Target, a putative pterin-4-alpha-carbinolamine dehydratase from Geodermatophilaceae: MGAAEVAAALAGLPAWQGDEHGISRSRRFPSMLAAAEAVVEIAAEADEMDHHPDVDLRYRTMHVGLTTHDVGGVTELDLRLAREIDRVLGEDQGPRALDRTDEQRTRARRPPAQPGSGA

Starting design, a 70-residue minibinder: VDLTFDERRFRLDDPSLRVEARPSPGRSGWAWATLTRGGASLEELREVLRALARIADKNRIDVDIRIIFD

Folding the sequences together gives this model.
């Protein structure tokens, strides 16, 4: 898909970011076991579509990437899988909402010193 | 699956699923792993991922895992 088409599609996918070469999202989990269970659920959806993402677990944060290698960029299959992944991972508030609220909830106990002191 | 910090111990030689893992240089509490699913079933994938997570938690190791489907 072209850059303009992917940008338009991303407007409907607020948890995802990227361009015509690939799109990605992330989510934090309370444990690596919780992240592992989510990977298996994503794999089940991907198997049904015969289209699979790249998944990277860093600590307890999952990073999911989508592209169609044979095409060399984002396709409708990637966009459909992105919607199924959102169903598995839950609806985040989007990249702007993820910056403080999601980190605060994941950290639960410590706002960053600047926002706390800057209040 | 036999998972250790030794490069050979972190390898699963299965045509359906491969795991390669290495300790991170200069970080004794860190490791990274690459898991290639291949033709493994969802149950096999779940069991290997659970094993990796349990080993990391039990040994207090922060593990970065890259999962490659196909």
């Amino acid at each position: 898909m072209g850059a303009a088409e992917v940008a338009a599609a991303l407007a409907g996918l607020p948890a995802w970011q990227g361009d015509e070469h690939g799109i990605s999202r992330s989510r934090r989990f309370p444990s690596m076991l919780a992240a592992a269970e989510a990977v298996v659920e994503i794999a089940a959806e991907a198997d049904e579509m015969d289209h699979h993402p790249d998944v990277d677990l860093r600590y307890r944060t999952m990073h999911v990437g989508l592209t169609t290698h044979d095409v060399g960029g984002v396709t409708e299959l990637d966009l459909r899988l992105a919607r199924e992944i959102d169903r598995v991972l839950g609806e985040d508030q989007g990249p702007r909402a993820l910056d403080r609220t999601d980190e605060q909830r994941t950290r639960a106990r410590r706002p960053p010193a600047q926002p706390g002191s800057g209040a | 699956v036999d998972l250790t910090f030794d490069e050979r111990r972190f390898r699963l030689d299965d045509p359906s699923l491969r795991v390669e893992a290495r300790p991170s240089p200069g970080r004794s509490g860190w490791a990274w792993a690459t898991l290639t699913r291949g033709g493994a079933s969802l149950e096999e994938l779940r069991e290997v991922l659970r094993a990796l997570a349990r080993i990391a938690d039990k040994n207090r190791i922060d593990v970065d895992i890259r999962i490659i489907f196909d």

The site on the target has a helical face running from Met32 to Asp47, a strand from Val55 to Arg58, and the loop residues His52, Pro53 and Tyr59. The binder lays its first helix against the helical face and pairs its third strand with the target's strand through backbone hydrogen bonds. All substitutions are made in the binder. The structures and binding effects are computed, not measured, and may be mistaken.

## Position 68, phenylalanine

What follows from Ile68 to Phe, in the third strand?

Result: The substitution is predicted to be tolerated. Neither residue keeps a steady contact with the target, so the aromatic ring seems to have nothing to add. Ile68 stays.

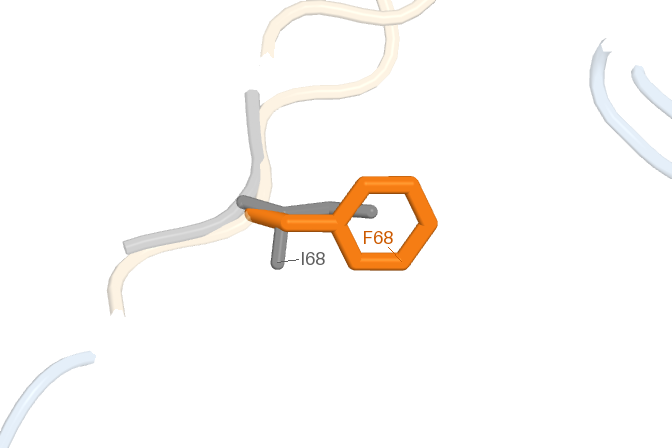
Ile68 to Phe, with the old side chain in gray and the new in orange; target residues, blue in these close-ups, are too distant to appear. Each close-up shows one of several predicted models, with close polar atoms joined by dashes; some don't hold up in repeat predictions, and the text doesn't count them.

## Position 70, glutamine

How does Asp70 to Gln, at the binder's C-terminus, fare?

Result: This candidate is a better predicted binder and becomes the best design so far. Asp70 only grazes the target's His52, Gln70 has no steady contact, and the binder's Phe69 stops packing on the target's Val55. Removing a negative charge may suit a site rich in acidic residues, but the contacts do not explain the gain.

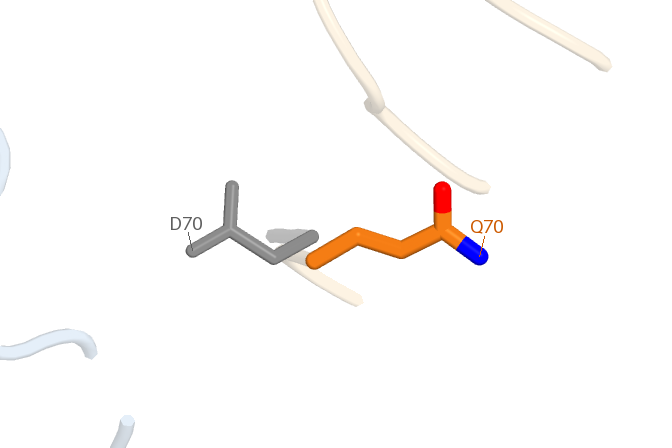
Asp70 to Gln, with no target residue near enough to show.

## Position 65, threonine

What does Ile65 to Thr do in the third strand?

Result: Predicted binding is about the same, and Ile65 is kept. Threonine preserves the backbone hydrogen bond to the target's Leu57 but gives up the side-chain packing there, while the binder's Ala56 gains contact with the target's Met32. Like isoleucine, threonine branches at its beta carbon, a shape that suits strands and may be enough here.

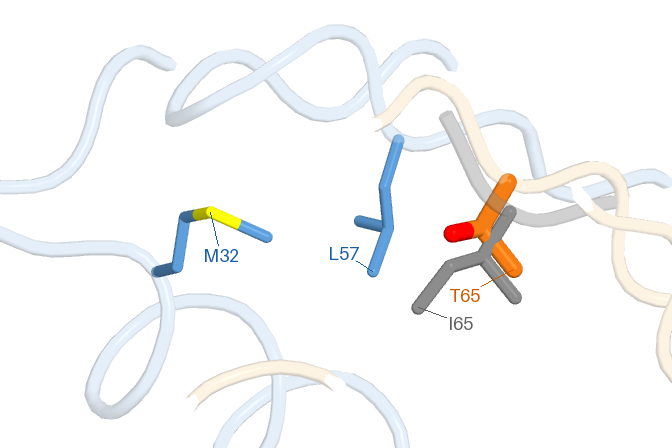
Ile65 to Thr, beside the target's Met32 and Leu57.

## Position 53, valine

What is the effect of Ala53 to Val, in the first helix?

Result: It is predicted to stabilize the complex and is carried forward. Both residues pack on the target's Met32 and Leu33. With the partners unchanged, valine's extra methyl groups probably cover this hydrophobic patch more fully.

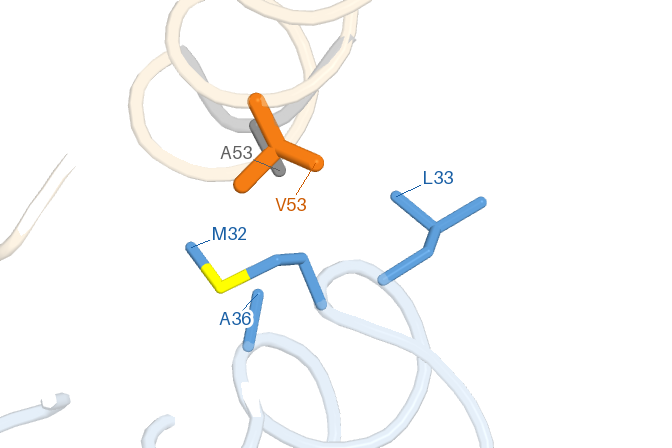
Ala53 to Val, with the target's Met32, Leu33 and Ala36.

## Position 62, arginine

What happens with Asp62 to Arg, at the start of the third strand?

Result: The charge reversal is predicted to be advantageous and joins Gln70 and Val53 in the best design so far. By this stage Asp62 only brushes the target's Tyr59, whereas Arg62 packs against it. Arginine's long chain and flat, positively charged tip suit an aromatic ring, which plausibly accounts for the improvement.

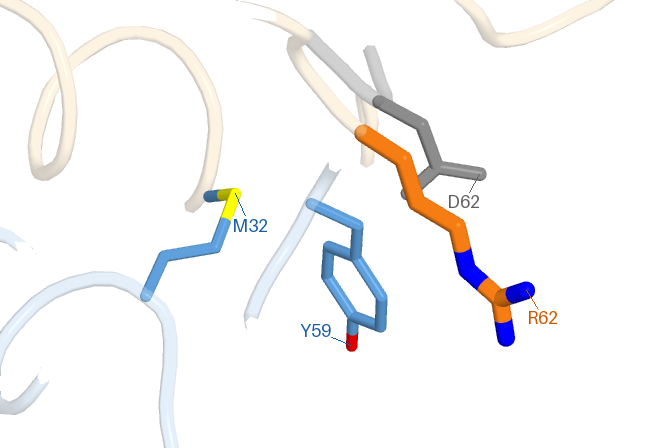
Asp62 to Arg, with the target's Met32 and Tyr59.

## Position 69, leucine

How does the complex respond to Phe69 to Leu, at the far end of the third strand?

Result: The predicted effect is neutral, so Phe69 remains. Leucine packs on the same target residues, Ala43, His52 and Pro53, suggesting that an aromatic ring is not required.

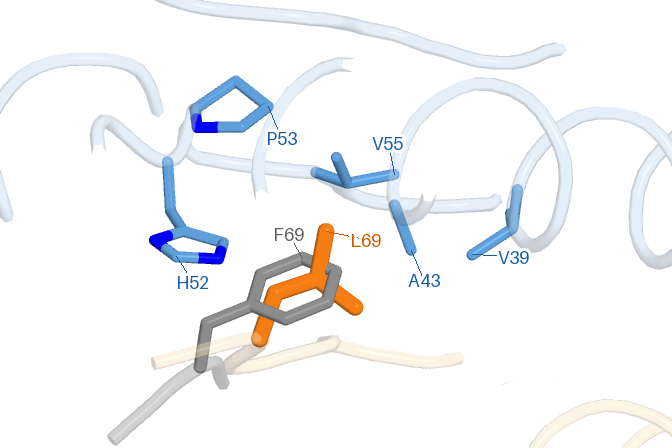
Phe69 to Leu, among the target's Val39, Ala43, His52, Pro53 and Val55.

## Position 68, phenylalanine again

What does Ile68 to Phe do now that Gln70, Val53 and Arg62 are present?

Result: It is again predicted to be tolerated and is not adopted. The position still makes no lasting contact with the target through either residue.

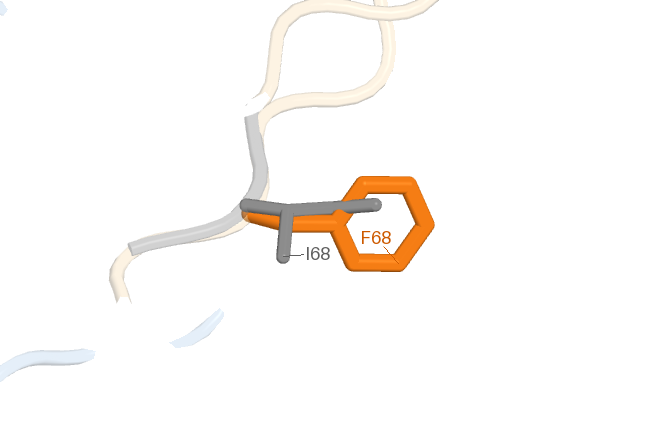
Ile68 to Phe, with no target residue in range.

## Position 67, valine

What comes of Ile67 to Val, within the third strand?

Result: There is no clear predicted gain or loss, and Ile67 stays. Isoleucine packs on the target's Val39, Val55 and Leu57. The shorter valine reaches only Val39 but keeps the backbone hydrogen bond to Val55. A smaller branched hydrophobic residue appears sufficient to hold the strand in place.

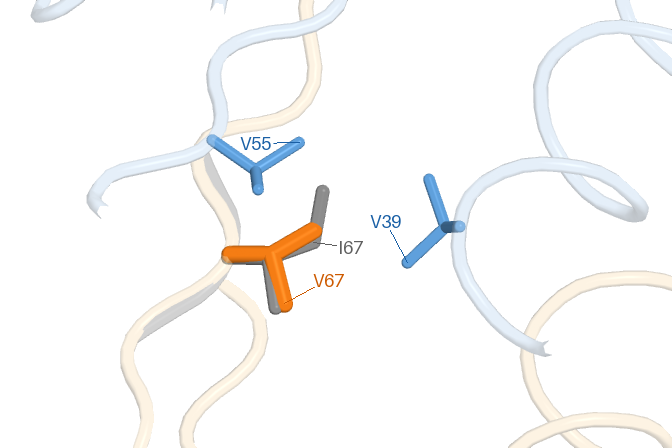
Ile67 to Val, next to the target's Val39 and Val55.

## Position 69, tyrosine

How does Phe69 to Tyr, which adds a hydroxyl group, compare?

Result: The candidate is predicted to bind about as well and is set aside. Tyrosine keeps the packing on the target's Ala43 and His52 but not Pro53, and the binder's Ile67 loses touch with the target's Leu57. Neither lost contact seems essential.

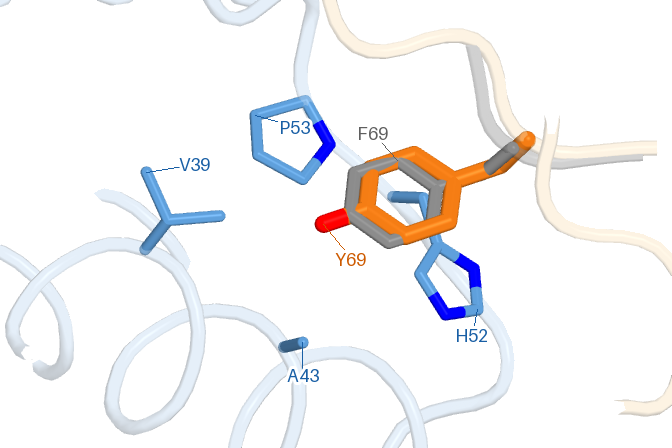
Phe69 to Tyr, with the target's Val39, Ala43, His52 and Pro53.

## Position 67, serine

What is the outcome of Ile67 to Ser?

Result: This is a large predicted loss, and Ile67 is retained. Serine only skims the target's Val55 and Asp56, without the hydrophobic packing or the backbone hydrogen bond to Val55. Farther along, the binder's Asp64 loses its hydrogen bond to the backbone of the target's Tyr59.

The binder's Ile68 now packs on the target's Val39 and Val55, and its Phe69 also reaches Val55, which suggests that the strand has shifted. Since valine is tolerated, position 67 probably needs a hydrophobic anchor that the small, polar serine cannot supply.

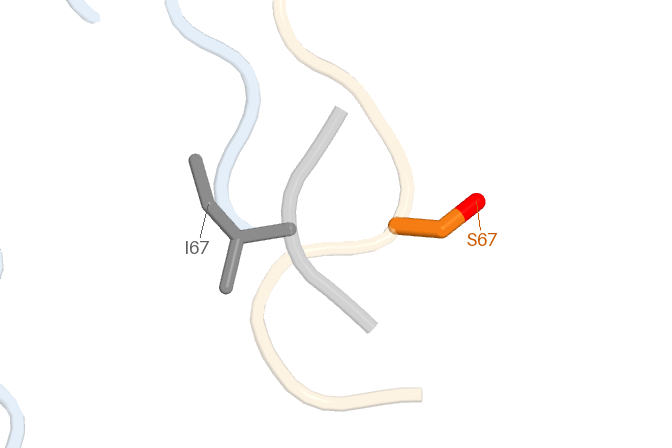
Ile67 to Ser, with no target residue close enough to draw.

## Position 54, lysine

What does Arg54 to Lys do in the first helix?

Result: Predicted binding holds level, and Arg54 stays. The positive charge is conserved, and neither side chain engages the target steadily.

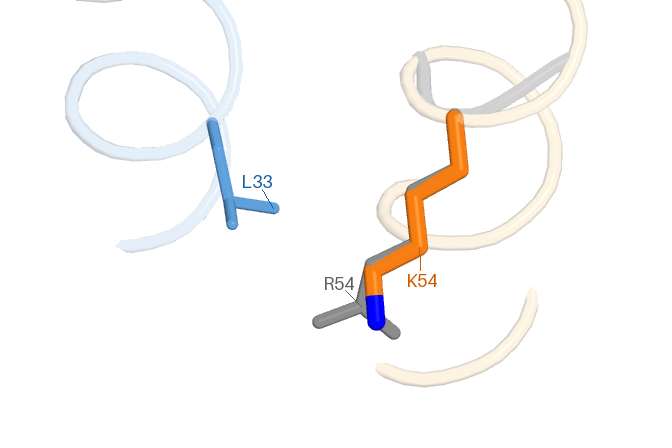
Arg54 to Lys, near the target's Leu33.

## Position 46, glutamate

What follows from Arg46 to Glu, a charge reversal in the first helix?

Result: The reversal is predicted to be tolerated, though it is not carried forward. The salt bridge to the target's Glu37 disappears, while packing on its Val40 persists. The binder's Arg50 still pairs with Glu37, which may make the bridge from position 46 dispensable.

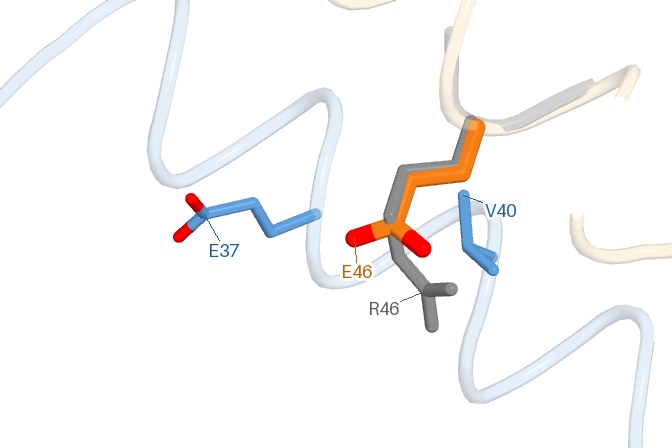
Arg46 to Glu, with the target's Glu37 and Val40.

## Position 57, histidine

How does Asp57 to His, late in the binder's first helix, fare?

Result: It is neutral in the prediction, so Asp57 is kept. Neither residue has a steady partner on the target. Removing a negative charge is apparently no general route to improvement.

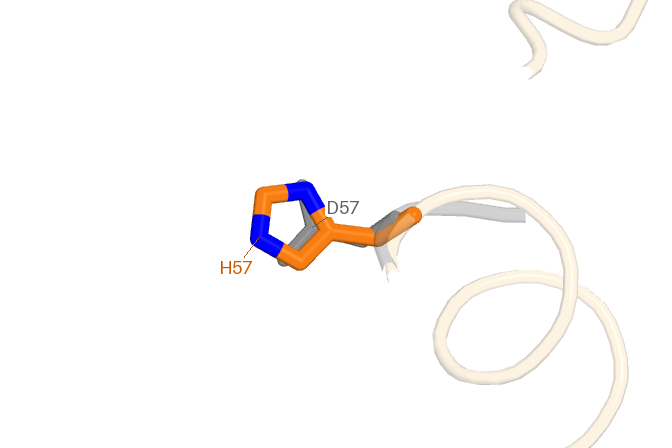
Asp57 to His, with no target residue nearby to show.

## Position 49, tryptophan

What happens with Leu49 to Trp, midway along the first helix?

Result: It is predicted to destabilize the complex severely, and Leu49 stays. Leucine packs on the target's Val39, while tryptophan touches Ala36, Val39 and Leu57. The binder's Arg50, however, loses its packing on the target's Leu33. The bulky indole probably wedges the helix out of its fit, so touching more residues need not mean fitting better.

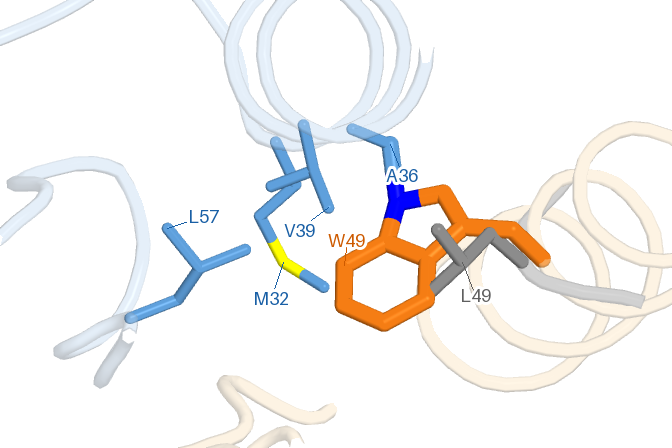
Leu49 to Trp, among the target's Met32, Ala36, Val39 and Leu57.

## Position 42, methionine

What is the effect of Leu42 to Met, early in the first helix?

Result: Little changes in predicted binding, and Leu42 remains. Methionine keeps the packing on the target's Ala43 and Ala44 and adds Val40, while the binder's Ile67 loses contact with the target's Leu57. A flexible hydrophobic chain seems to fit this surface about as well as leucine.

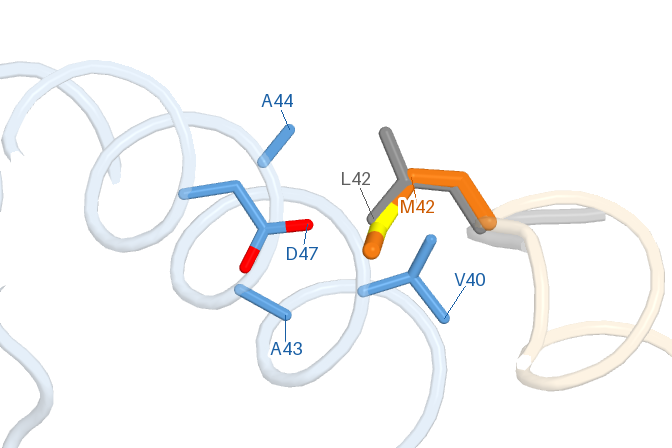
Leu42 to Met, with the target's Val40, Ala43, Ala44 and Asp47.

## Position 42, phenylalanine

And what about Leu42 to Phe?

Result: This candidate is a poorer predicted binder and is dropped. The ring packs on the target's Ala44 and Asp47 but leaves Ala43, which both leucine and methionine reach. It may be too broad and rigid to settle on the alanine patch, lying partly against a charged residue instead.

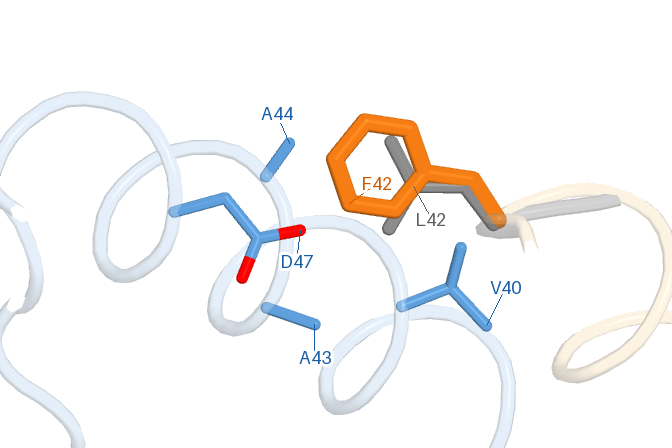
Leu42 to Phe, beside the target's Val40, Ala43, Ala44 and Asp47.

## Position 69, lysine

What does Phe69 to Lys, which introduces a positive charge, do?

Result: Lysine is predicted to be tolerated, and Phe69 stays. Of the target's Ala43, His52 and Pro53, only His52 remains in contact, and the binder's Arg50 comes off the target's Leu33. Together with leucine and tyrosine, this suggests a permissive position. It also implies that losing the Arg50 contact cannot alone explain the predicted loss with Trp49.

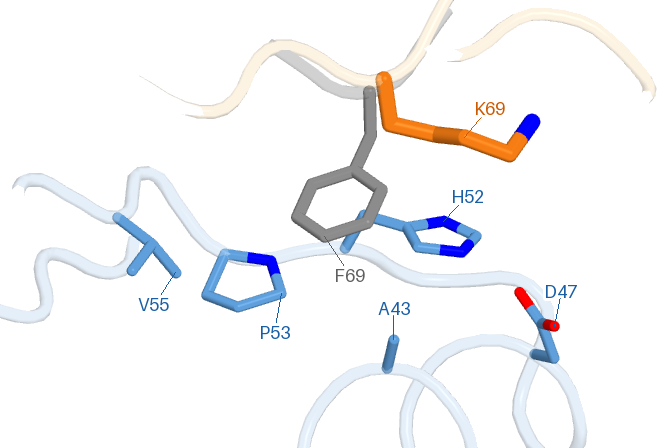
Phe69 to Lys, with the target's Ala43, Asp47, His52, Pro53 and Val55.

## Position 65, histidine

How does Ile65 to His compare with the best design so far?

Result: It is predicted to be damaging, so Ile65 is retained. Histidine keeps both the backbone hydrogen bond and the packing with the target's Leu57. The binder's Phe69 gains the target's Val55, and its Ile67 loses Leu57, a loss also seen in tolerated candidates. The contacts therefore give no clear explanation. Given the threonine result, a compact, beta-branched shape may suit this position better than a ring.

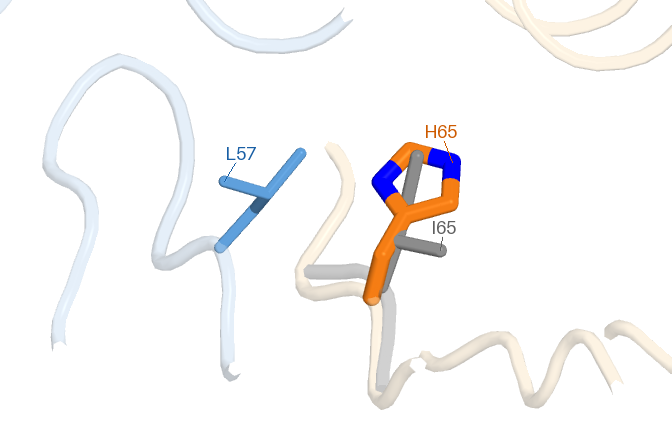
Ile65 to His, against the target's Leu57.

## Position 61, valine

What comes of Ile61 to Val, in the loop before the third strand?

Result: The prediction is essentially unchanged, and Ile61 stays. Neither residue holds a contact with the target, so trimming a methyl group seems to matter little.

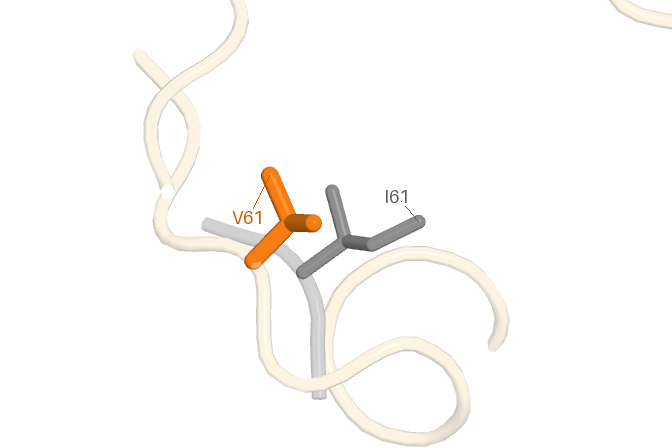
Ile61 to Val, with no target residue within view.

## The final design

The best design overall carries Ala53 to Val, Asp62 to Arg and Asp70 to Gln. It is a far better predicted binder than the starting design, and its interface is modelled with confidence.

Final sequence: VDLTFDERRFRLDDPSLRVEARPSPGRSGWAWATLTRGGASLEELREVLRALVRIADKNRIRVDIRIIFQ

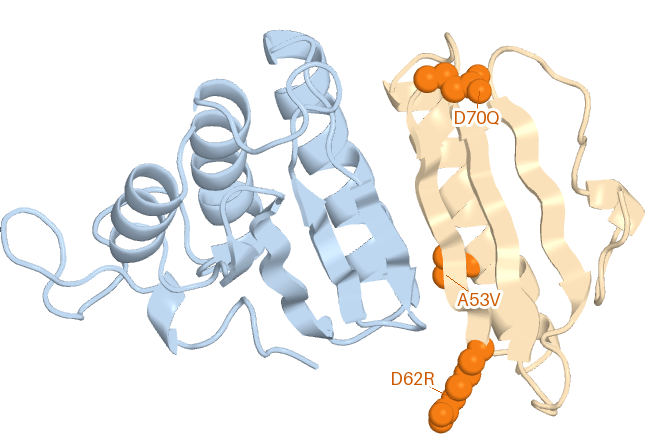
The whole final complex, with the target in pale blue, the binder in pale orange and the side chains that differ from the start as orange spheres.

## What this target wants

The predictions favor a binder strand paired along the target's strand, with backbone hydrogen bonds from binder positions 63, 65 and 67 to the target's Tyr59, Leu57 and Val55. Position 67 does best with a branched hydrophobic residue, isoleucine or valine, and position 65 with isoleucine or threonine. Arginine is favored over aspartate at 62, against the target's Tyr59. Position 69 accepts varied side chains, and glutamine is preferred to aspartate at 70 for reasons that remain unclear.

On the binder's helix, the predictions favor moderately sized hydrophobic residues: leucine or methionine at 42 over the target's Ala43 and Ala44, leucine at 49 against Val39, and valine at 53 against Met32 and Leu33.

The binder's Arg37, Arg50 and Arg66 form salt bridges with the target's Asp47, Glu37 and Asp56, respectively. These are untested, as are the contacts from the binder's Trp30 and Asp64, while the bridge from Arg46 appears optional. The substitutions tried at binder positions 54, 57, 61 and 68 make little predicted difference.

The predictions argue most strongly against serine at 67 and tryptophan at 49, and also against phenylalanine at 42 and histidine at 65.